Interviewer: The target is a DUF2924 domain-containing protein from Alphaproteobacteria: MTELRTIEIDFDVHKRIELARQSFAETPNTVLRRLLQIEGQAHATQVTPSGSRPWASKGVTLPHGTELRMEYNGRVHTGIIQNGAWMVEGDRYTSPSAAAGGVALTKDDKRTNLDGWKYWHIRRPEEAKWIAISSLRR

The starting binder is a nanobody, numbered sequentially along its chain: QLQLVESGGGLVQAGGSMRLSCAASRNIKDYTMGWHRQAPGKQRELVAKIIYGVRLYADSVKGRFTISRDNTKNTVYLQMNSLKVEDTAVYYCAAKSLRGDGDYWGQGTQVTVSS

Modelled complex:
């Protein structure tokens, strides 16, 4: 178990840590490890608010910040395209089908494989309406 | 229904700073929260939005404005630094449901930047 330490920091230090945070799930300790270049975090220390690759597959491109939604067996699952990945319910996936299989449950609460192209709806950052991801394929 | 109330607007000199707040009447976890603005005679435009941990900004405000969210207080903030006269507008808080098609808007708060 990793033992954590507590330190007092002033407001300006706190602001710098928060501005360097890259995701909601990232702890202050993880941010500090990155800023101080401590082992296991080789991420560049430059802050790039647009570290923000789109996801692309099969002729479809979804910009960073694209909202994701699917419904299966009465359950709604939501997520976002973040830096080239499908971030859904706290987990990272590389494809619509992986994301669907990662969250979809049968009536008996068992995992199932789904064709995510049939189930996911998306909403790009500039768009107001949800559209089926399948409508974007050629 | 989700209700949104903006506060923090007012008069500020160019180069100054101002923070807007948007209090939501319910949990905002499953909403995309954003700030829009409308200058006189212009269309309402997106300024910033936050979707989970992803922050997006209009090019005209990048590096000057920061959107943030406190889910425990159901509140969204817009920190505006290095304000310019062209930032003068009514600023609106908006919420868009991630689980449906609902859009909700606040009443707006006036921000006036004087030279």
């Amino acid at each position: 178990m990793t033992e954590l330490r507590t330190i007092e920091i002033d407001f300006d230090v706190h602001k710098r840590i928060e501005l360097a945070r890259q995701s909601f799930a990232e702890t202050p300790n993880t941010v500090l490890r990155r800023l101080l270049q401590i082992e296991g975090q080789a991420h560049a220390t430059q802050v790039t608010p647009s570290g923000s690759r789109p996801w692309a597959s099969k002729g479809v491109t979804l910009p960073h910040g694209t909202e994701l939604r699917m419904e299966y067996n009465g359950r709604v699952h939501t997520g976002i395209i973040q830096n080239g990945a499908w971030m859904v319910e706290g987990d990272r996936y590389t494809s619509p089908s992986a994301a669907a299989g990662g969250v979809a449950l049968t009536k008996d609460d068992k995992r199932t494989n789904l064709d995510g192209w049939k189930y996911w709806h998306i909403r790009r950052p500039e768009e107001a309406k949800w559209i089926a991801i399948s409508s974007l394929r050629r | 229904q989700l209700q949104l109330v903006e506060s923090g607007g007012g008069l500020v000199q160019a180069g100054g700073s101002m923070r807007l707040s948007c209090a939501a009447s319910r949990n905002i976890k499953d909403y995309t929260m954003g700030w829009h603005r409308q200058a006189p005679g212009k269309q309402r435009e997106l300024v910033a939005k936050i979707i989970y941990g992803v922050r997006l900004y209009a090019d005209s405000v990048k590096g000057r404005f920061t959107i943030s969210r406190d889910n425990t207080k159901n509140t969204v903030y817009l920190q505006m630094n290095s304000l310019k006269v062209e930032d003068t507008a009514v600023y609106y808080c908006a919420a868009k449901s991630l689980r449906g098609d609902g859009d909700y808007w606040g009443q707006g708060t006036q921000v006036t930047v004087s030279s």

Designer: All structures and outcomes here are computed predictions, not measurements.

Interviewer: The first trial is Thr32Ser in the binder's CDR1. The threonine rests against target Glu67 and hydrogen-bonds to it. Does the substitution weaken binding?

Designer: No, it is predicted to strengthen it, and this variant becomes the current lead. Serine keeps the hydrogen bond without the packing, and the binder shifts. The hydroxyl seems to be the useful part, and dropping the methyl may let the binder settle better.

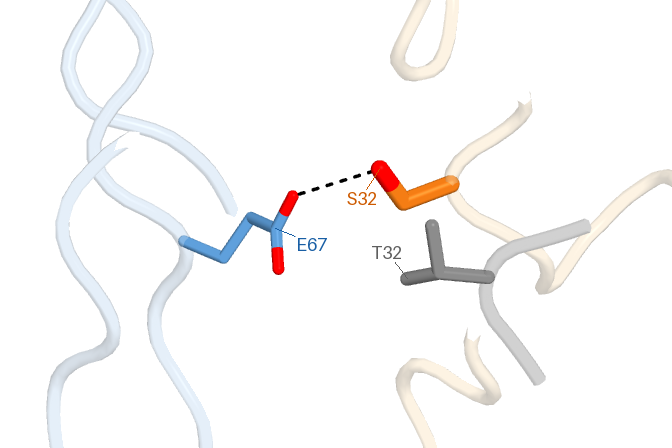
Thr32Ser beside target Glu67, with the old side chain gray, the new one orange and the target blue. These views use one predicted model apiece and draw its polar contacts as dashes; the text goes by what most predictions agree on, which may be fewer bonds.

Interviewer: Next come Tyr52Gly in CDR2, and Ser97Asp and Gly100Leu in CDR3. Tyr52 hydrogen-bonds to target Thr78 and lies against Gly79. The Ser97 backbone bonds to target Arg123, and that of Gly100 to Arg69 and Trp130. Do these strengthen binding?

Designer: Yes, predicted binding strengthens, and all three enter the current lead. Gly52 has no steady contact, Asp97 keeps the backbone bond, and the Leu100 backbone bonds to target Arg123 and Trp130. The binder shifts: its Lys49 loses a bond to target Pro125, and its Val54 leaves Ile80 and Gln82. In exchange, its framework His36 meets target Pro125 and Glu126, and its Arg44 forms a salt bridge with Glu126. Those gains may outweigh the losses, but no single substitution can be credited.

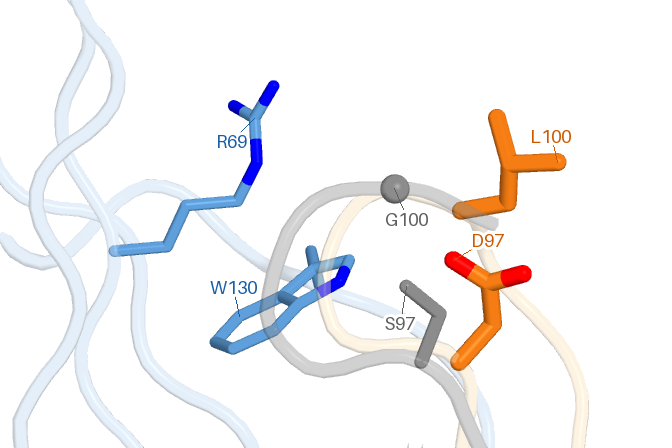
Gly100Leu and Ser97Asp, with target Arg69 and Trp130.

Interviewer: Now take Ser32Asn, Leu100Phe, Gly102Asn and Asp103Phe. Ser32 and Leu100 make the bonds just described, Gly102 pairs backbone to backbone with target Ala128, and Asp103 leans on that alanine. Could these cost the binder some grip?

Designer: Yes, the predicted grip loosens greatly, and no reliable placement emerges. Replacing flexible Gly102 might disturb the backbone pairing, though any of the four could contribute.

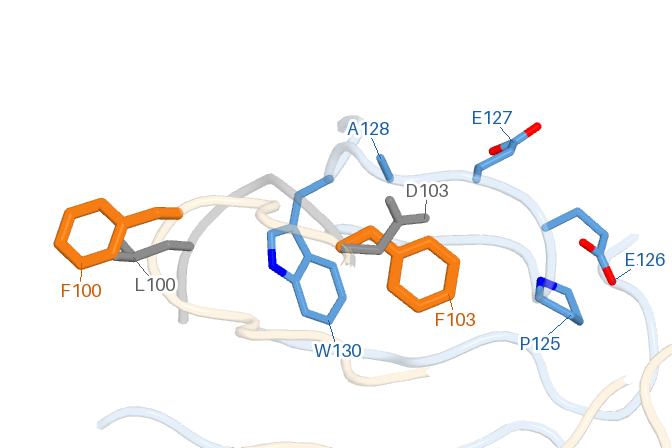
Asp103Phe and Leu100Phe laid onto the earlier pose, near target Pro125, Ala128 and Trp130.

Interviewer: Suppose Leu100Phe and Gly102Asn come with Arg55Asn and Tyr57Phe instead. In CDR2, the Arg55 backbone bonds to target Gln82, and the Tyr57 backbone to His64. What happens to binding?

Designer: It is expected to weaken sharply, with no dependable structure to inspect. Two poor variants now share Leu100Phe and Gly102Asn, which casts suspicion on that pair without isolating it.

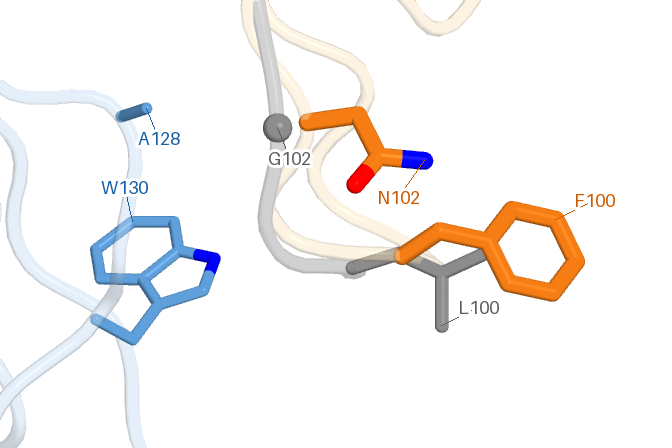
Leu100Phe and Gly102Asn on the earlier pose, with target Ala128 and Trp130.

Interviewer: Ser32Thr and Asp97Ser restore starting residues opposite target Glu67 and Arg123. With them comes Arg99Leu, replacing a CDR3 residue that touches target Val76 and bonds through its backbone to Arg69. Does this compromise recognition?

Designer: Yes, predicted recognition suffers badly, and the binder's position becomes uncertain. Threonine is already the less favored residue at 32, but the contacts cannot explain so large a drop.

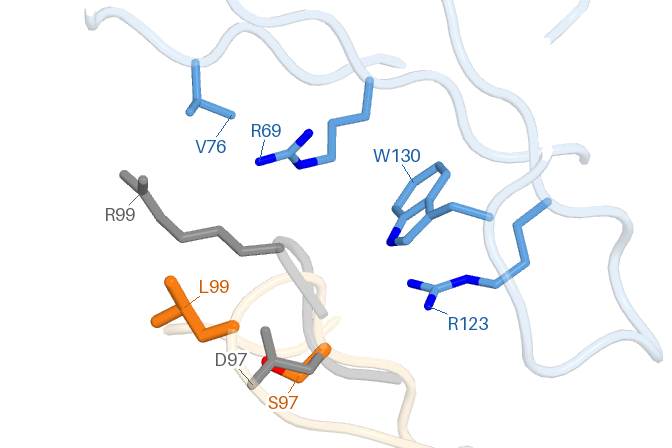
Arg99Leu and Asp97Ser on the earlier pose, with target Arg69, Val76 and Arg123.

Interviewer: Consider Ser32His, Lys49His and Leu56Asn. Ser32 bonds to target Glu67, while Lys49 forms a salt bridge with it and touches Ile80. Leu56 covers target His64, Gly65, Ile80 and Gln82. Might this variant bind more poorly?

Designer: Yes, far poorer binding is expected, with no clear binding arrangement. Histidine is mostly uncharged, so it probably sacrifices the salt bridge, and polar asparagine is a poor stand-in for leucine's hydrophobic surface.

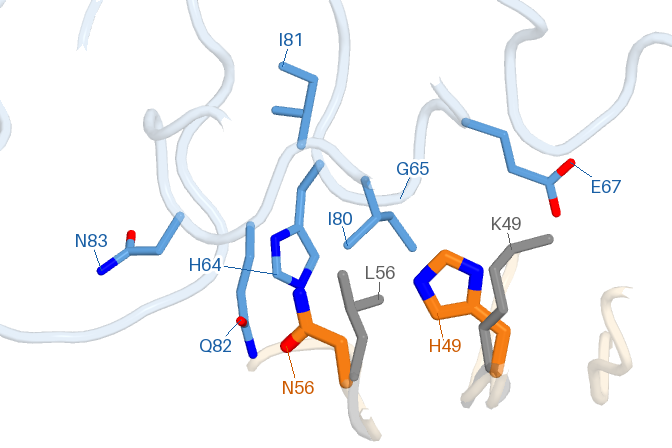
Leu56Asn and Lys49His on the earlier pose, with target His64, Glu67, Ile80 and Gln82.

Interviewer: Ile51Val comes alone. This CDR2 isoleucine sits against target Glu67 and Ile80. Does shortening it weaken binding?

Designer: Yes, in the prediction it does, so the current lead keeps isoleucine. Valine only grazes target Ile80, and binder Lys49 stops packing against Glu67. With the binder in this orientation, a side chain one carbon smaller seems unable to fill the space.

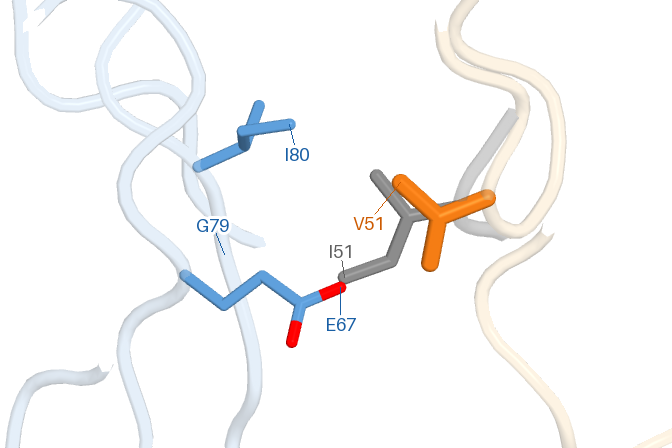
Ile51Val, with target Glu67, Gly79 and Ile80.

Interviewer: Next are Ser32Asn, Ile51Asp, Arg55Lys and Ala58Gln. Ser32 and Ile51 both contact target Glu67, the Arg55 backbone bonds to Gln82, and Ala58 just brushes His64. Do these strengthen binding?

Designer: No, modelled binding gets much weaker, and the new contacts cannot be trusted. Asp51 would put a negative charge beside the target's acidic Glu67 and hydrophobic Ile80, which is one plausible cause.

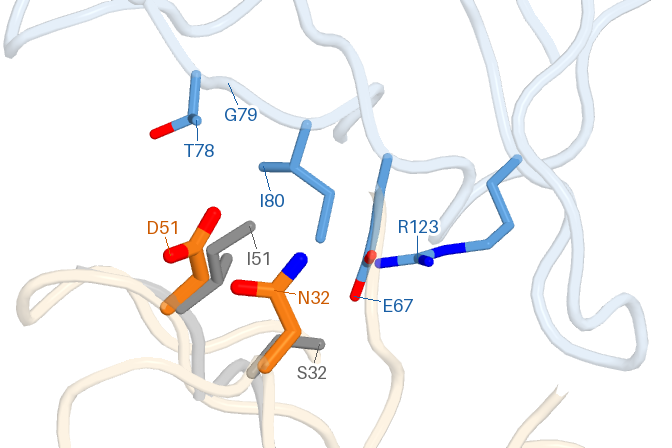
Ile51Asp and Ser32Asn on the earlier pose, with target Glu67, Thr78 and Ile80.

Interviewer: Lys49Asp and Leu56Asn change two neighbors of target Ile80, alongside Lys96Arg and Arg99Lys. Lys96 lies against target Arg123, despite their like charges, and bonds to the backbones of Pro125 and Glu127. Arg99 touches target Val76. Could the binder lose grip?

Designer: Yes, the computed grip loosens severely, leaving no settled placement. Asp49 would turn a salt bridge with target Glu67 into likely repulsion, although the other substitutions may also matter.

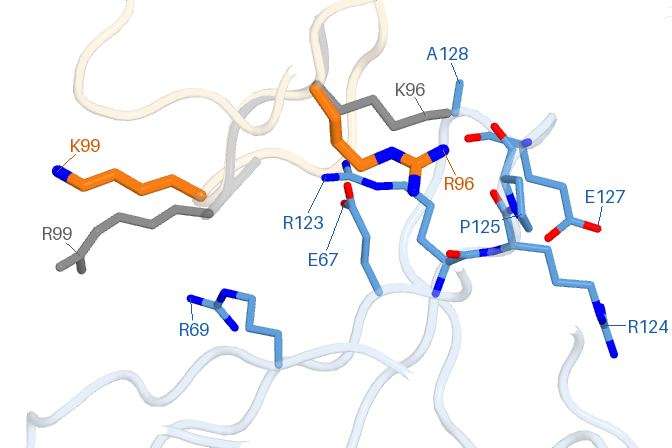
Lys96Arg and Arg99Lys on the earlier pose, with target Arg69, Arg123, Pro125 and Glu127.

Interviewer: Suppose CDR3 takes Lys96Leu, Asp97Ser, Gly102Pro and Asp103Pro. The first two positions contact target Arg123, and the last two Ala128. What would happen?

Designer: Predicted binding falls steeply, and the interface is unclear. Proline has no backbone NH to donate and restricts a loop's shape, so two in a row could disrupt the pairing with target Ala128. Leucine also cannot make lysine's side-chain hydrogen bonds.

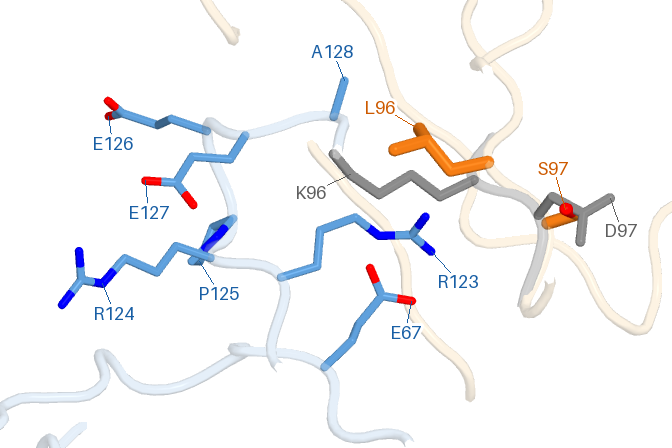
Lys96Leu and Asp97Ser, with target Arg123, Pro125 and Glu127.

Interviewer: What about Ser32Asp, Tyr57Asn, Asp97Glu and Leu98Asp? The first three positions bond to target Glu67, His64 and Arg123 respectively. Leu98 lightly touches target Arg69, Thr78, Arg123 and Trp130. Is recognition compromised?

Designer: Yes, heavily, according to the prediction, which offers no convincing complex. Asp32 would replace a hydrogen-bond donor with a carboxylate facing target Glu67, so repulsion may be part of the reason.

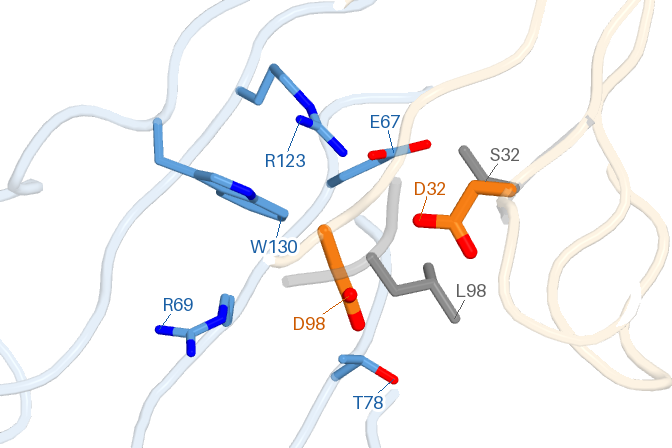
Leu98Asp and Ser32Asp on the earlier pose, with target Glu67, Arg69 and Arg123.

Interviewer: Take Ile51Val, Arg99Leu, Leu100Thr and Gly102Glu. In that order, the old residues contact target Ile80, Val76, Trp130 and Ala128. Might this variant bind more poorly?

Designer: Yes, much poorer binding is expected, without a reliable orientation. Ile51Val alone already sets this lead back, and the three CDR3 substitutions may add to that by unsettling the loop's backbone bonds.

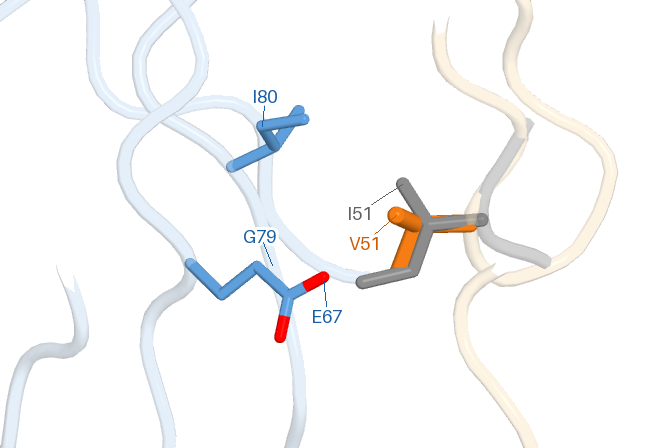
Ile51Val on the earlier pose, with target Glu67, Gly79 and Ile80.

Interviewer: Ser32Ala, Arg99Gly and Leu100Tyr alter partners of target Glu67, Val76 and Trp130. They come with Asp101Asn, where the aspartate touches target Lys129 and bonds to the Trp130 backbone. Does this set weaken binding?

Designer: Yes, by a wide predicted margin, and where the binder sits is uncertain. Alanine lacks the hydroxyl for target Glu67, and glycine has no side chain to lay against Val76. Either loss could contribute.

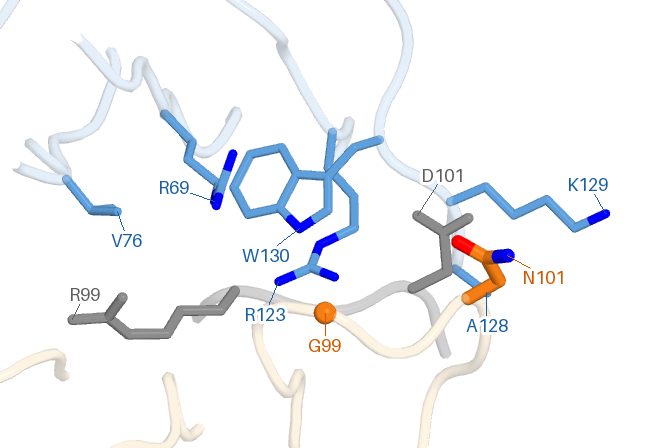
Asp101Asn and Arg99Gly on the earlier pose, with target Val76, Lys129 and Trp130.

Interviewer: Gly52Phe puts a ring where the binder's glycine has no lasting target contact. Does it strengthen binding?

Designer: No, predicted binding gets far weaker, so the current lead stands. Phe52 does lie against target Gly79 and Ile80, but the binder moves. Its Lys49 regains the bond to target Pro125 and its Val54 meets His64 and Ile80, while its His36 and Arg44 lose their contacts, including the Glu126 salt bridge. The ring may impose an orientation that suits the rest of this sequence poorly.

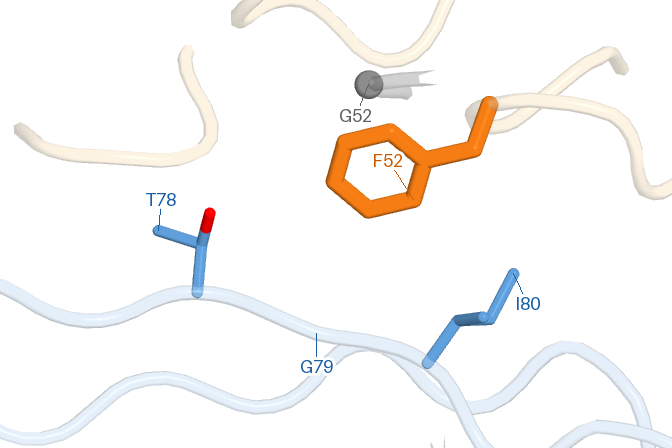
Gly52Phe, with target Thr78, Gly79 and Ile80.

Interviewer: Now consider Lys96Ala, Asp97Ser and Asp103Glu. Lys96 bonds to target Pro125 and Glu127, the Asp97 backbone bonds to Arg123, and Asp103 touches Ala128. Could these cost some grip?

Designer: Yes, the modelled grip loosens greatly, with no trustworthy placement. Alanine removes a positive charge near target Arg123, but also lysine's hydrogen bonds and packing, which may matter more here.

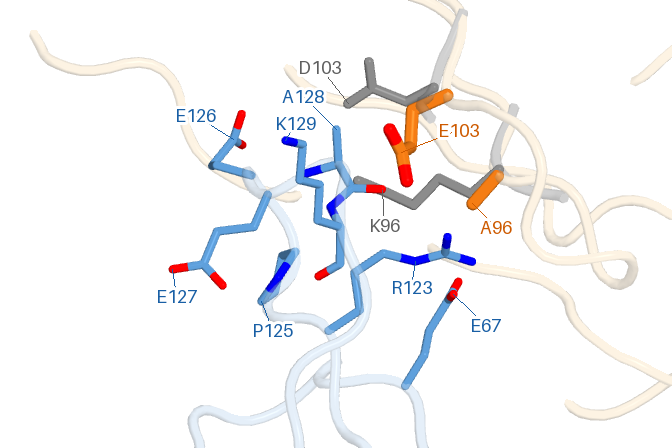
Lys96Ala and Asp103Glu on the earlier pose, with target Arg123, Pro125, Glu127 and Ala128.

Interviewer: Suppose Ile51Val, Gly52Phe, Asp97Ser and Leu100Gly arrive together. Ile51 touches target Glu67 and Ile80, and Gly52 has no steady partner. The backbones of Asp97 and Leu100 bond to target Arg123, the latter also to Trp130. What happens to binding?

Designer: It is predicted to improve, making this the current lead. Val51 fits against target Glu67 and Ile80, and Phe52 spans Thr78, Gly79 and Ile80. Ser97 and Gly100 keep backbone bonds to target Arg123 and Trp130 respectively. The binder shifts, giving up its His36 and Arg44 contacts, while its Lys49 bonds to target Pro125 and its Val54 reaches Ile80 and Gln82.

Ile51Val and Gly52Phe each hurt alone, so context matters. Perhaps the smaller residues at 51, 97 and 100 accommodate the orientation that the ring favors, but their shares cannot be separated.

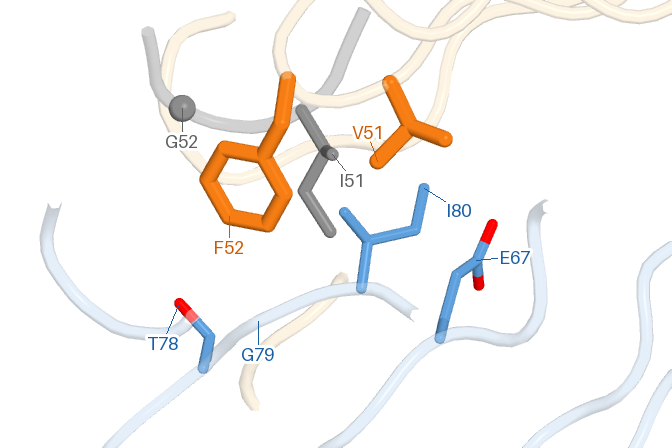
Ile51Val and Gly52Phe, with target Glu67, Thr78, Gly79 and Ile80.

Interviewer: Which design ranks best overall?

Designer: That last variant does: QLQLVESGGGLVQAGGSMRLSCAASRNIKDYSMGWHRQAPGKQRELVAKIVFGVRLYADSVKGRFTISRDNTKNTVYLQMNSLKVEDTAVYYCAAKSLRGDGDYWGQGTQVTVSS

It differs from the start by Thr32Ser, Ile51Val and Tyr52Phe, ranks far above it, and has a confidently predicted interface.

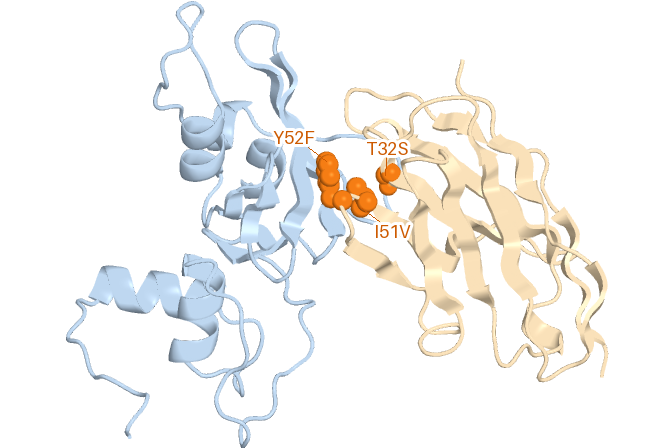
The final complex, with the target pale blue, the binder pale orange and side chains that differ from the start as orange spheres.

Interviewer: So what does this target want from a binder?

Designer: Around target Glu67, the predictions favor a small hydrogen-bond donor at binder position 32 and a positive charge at 49, where lysine also reaches the target's Pro125 backbone.

They favor hydrophobic side chains across CDR2. Binder Val51 and Phe52 cover the target strand around Ile80, Val54 meets target His64, Ile80 and Gln82, and Leu56 meets target Gly65 and Pro125. In CDR3, Leu98 and the long side chain of Arg99 rest on target Thr78 and Val76 respectively, while Ser97 and Gly100 supply backbone bonds to target Arg123 and Trp130. Phenylalanine at 52 is favored in the company of small residues at 51, 97 and 100, so these positions are best chosen together.

The predictions disfavor acidic residues facing target Glu67, polar replacements at binder positions 51 and 56, and replacing binder Gly102. Those cautions are tentative, because each rests on variants carrying several substitutions at once.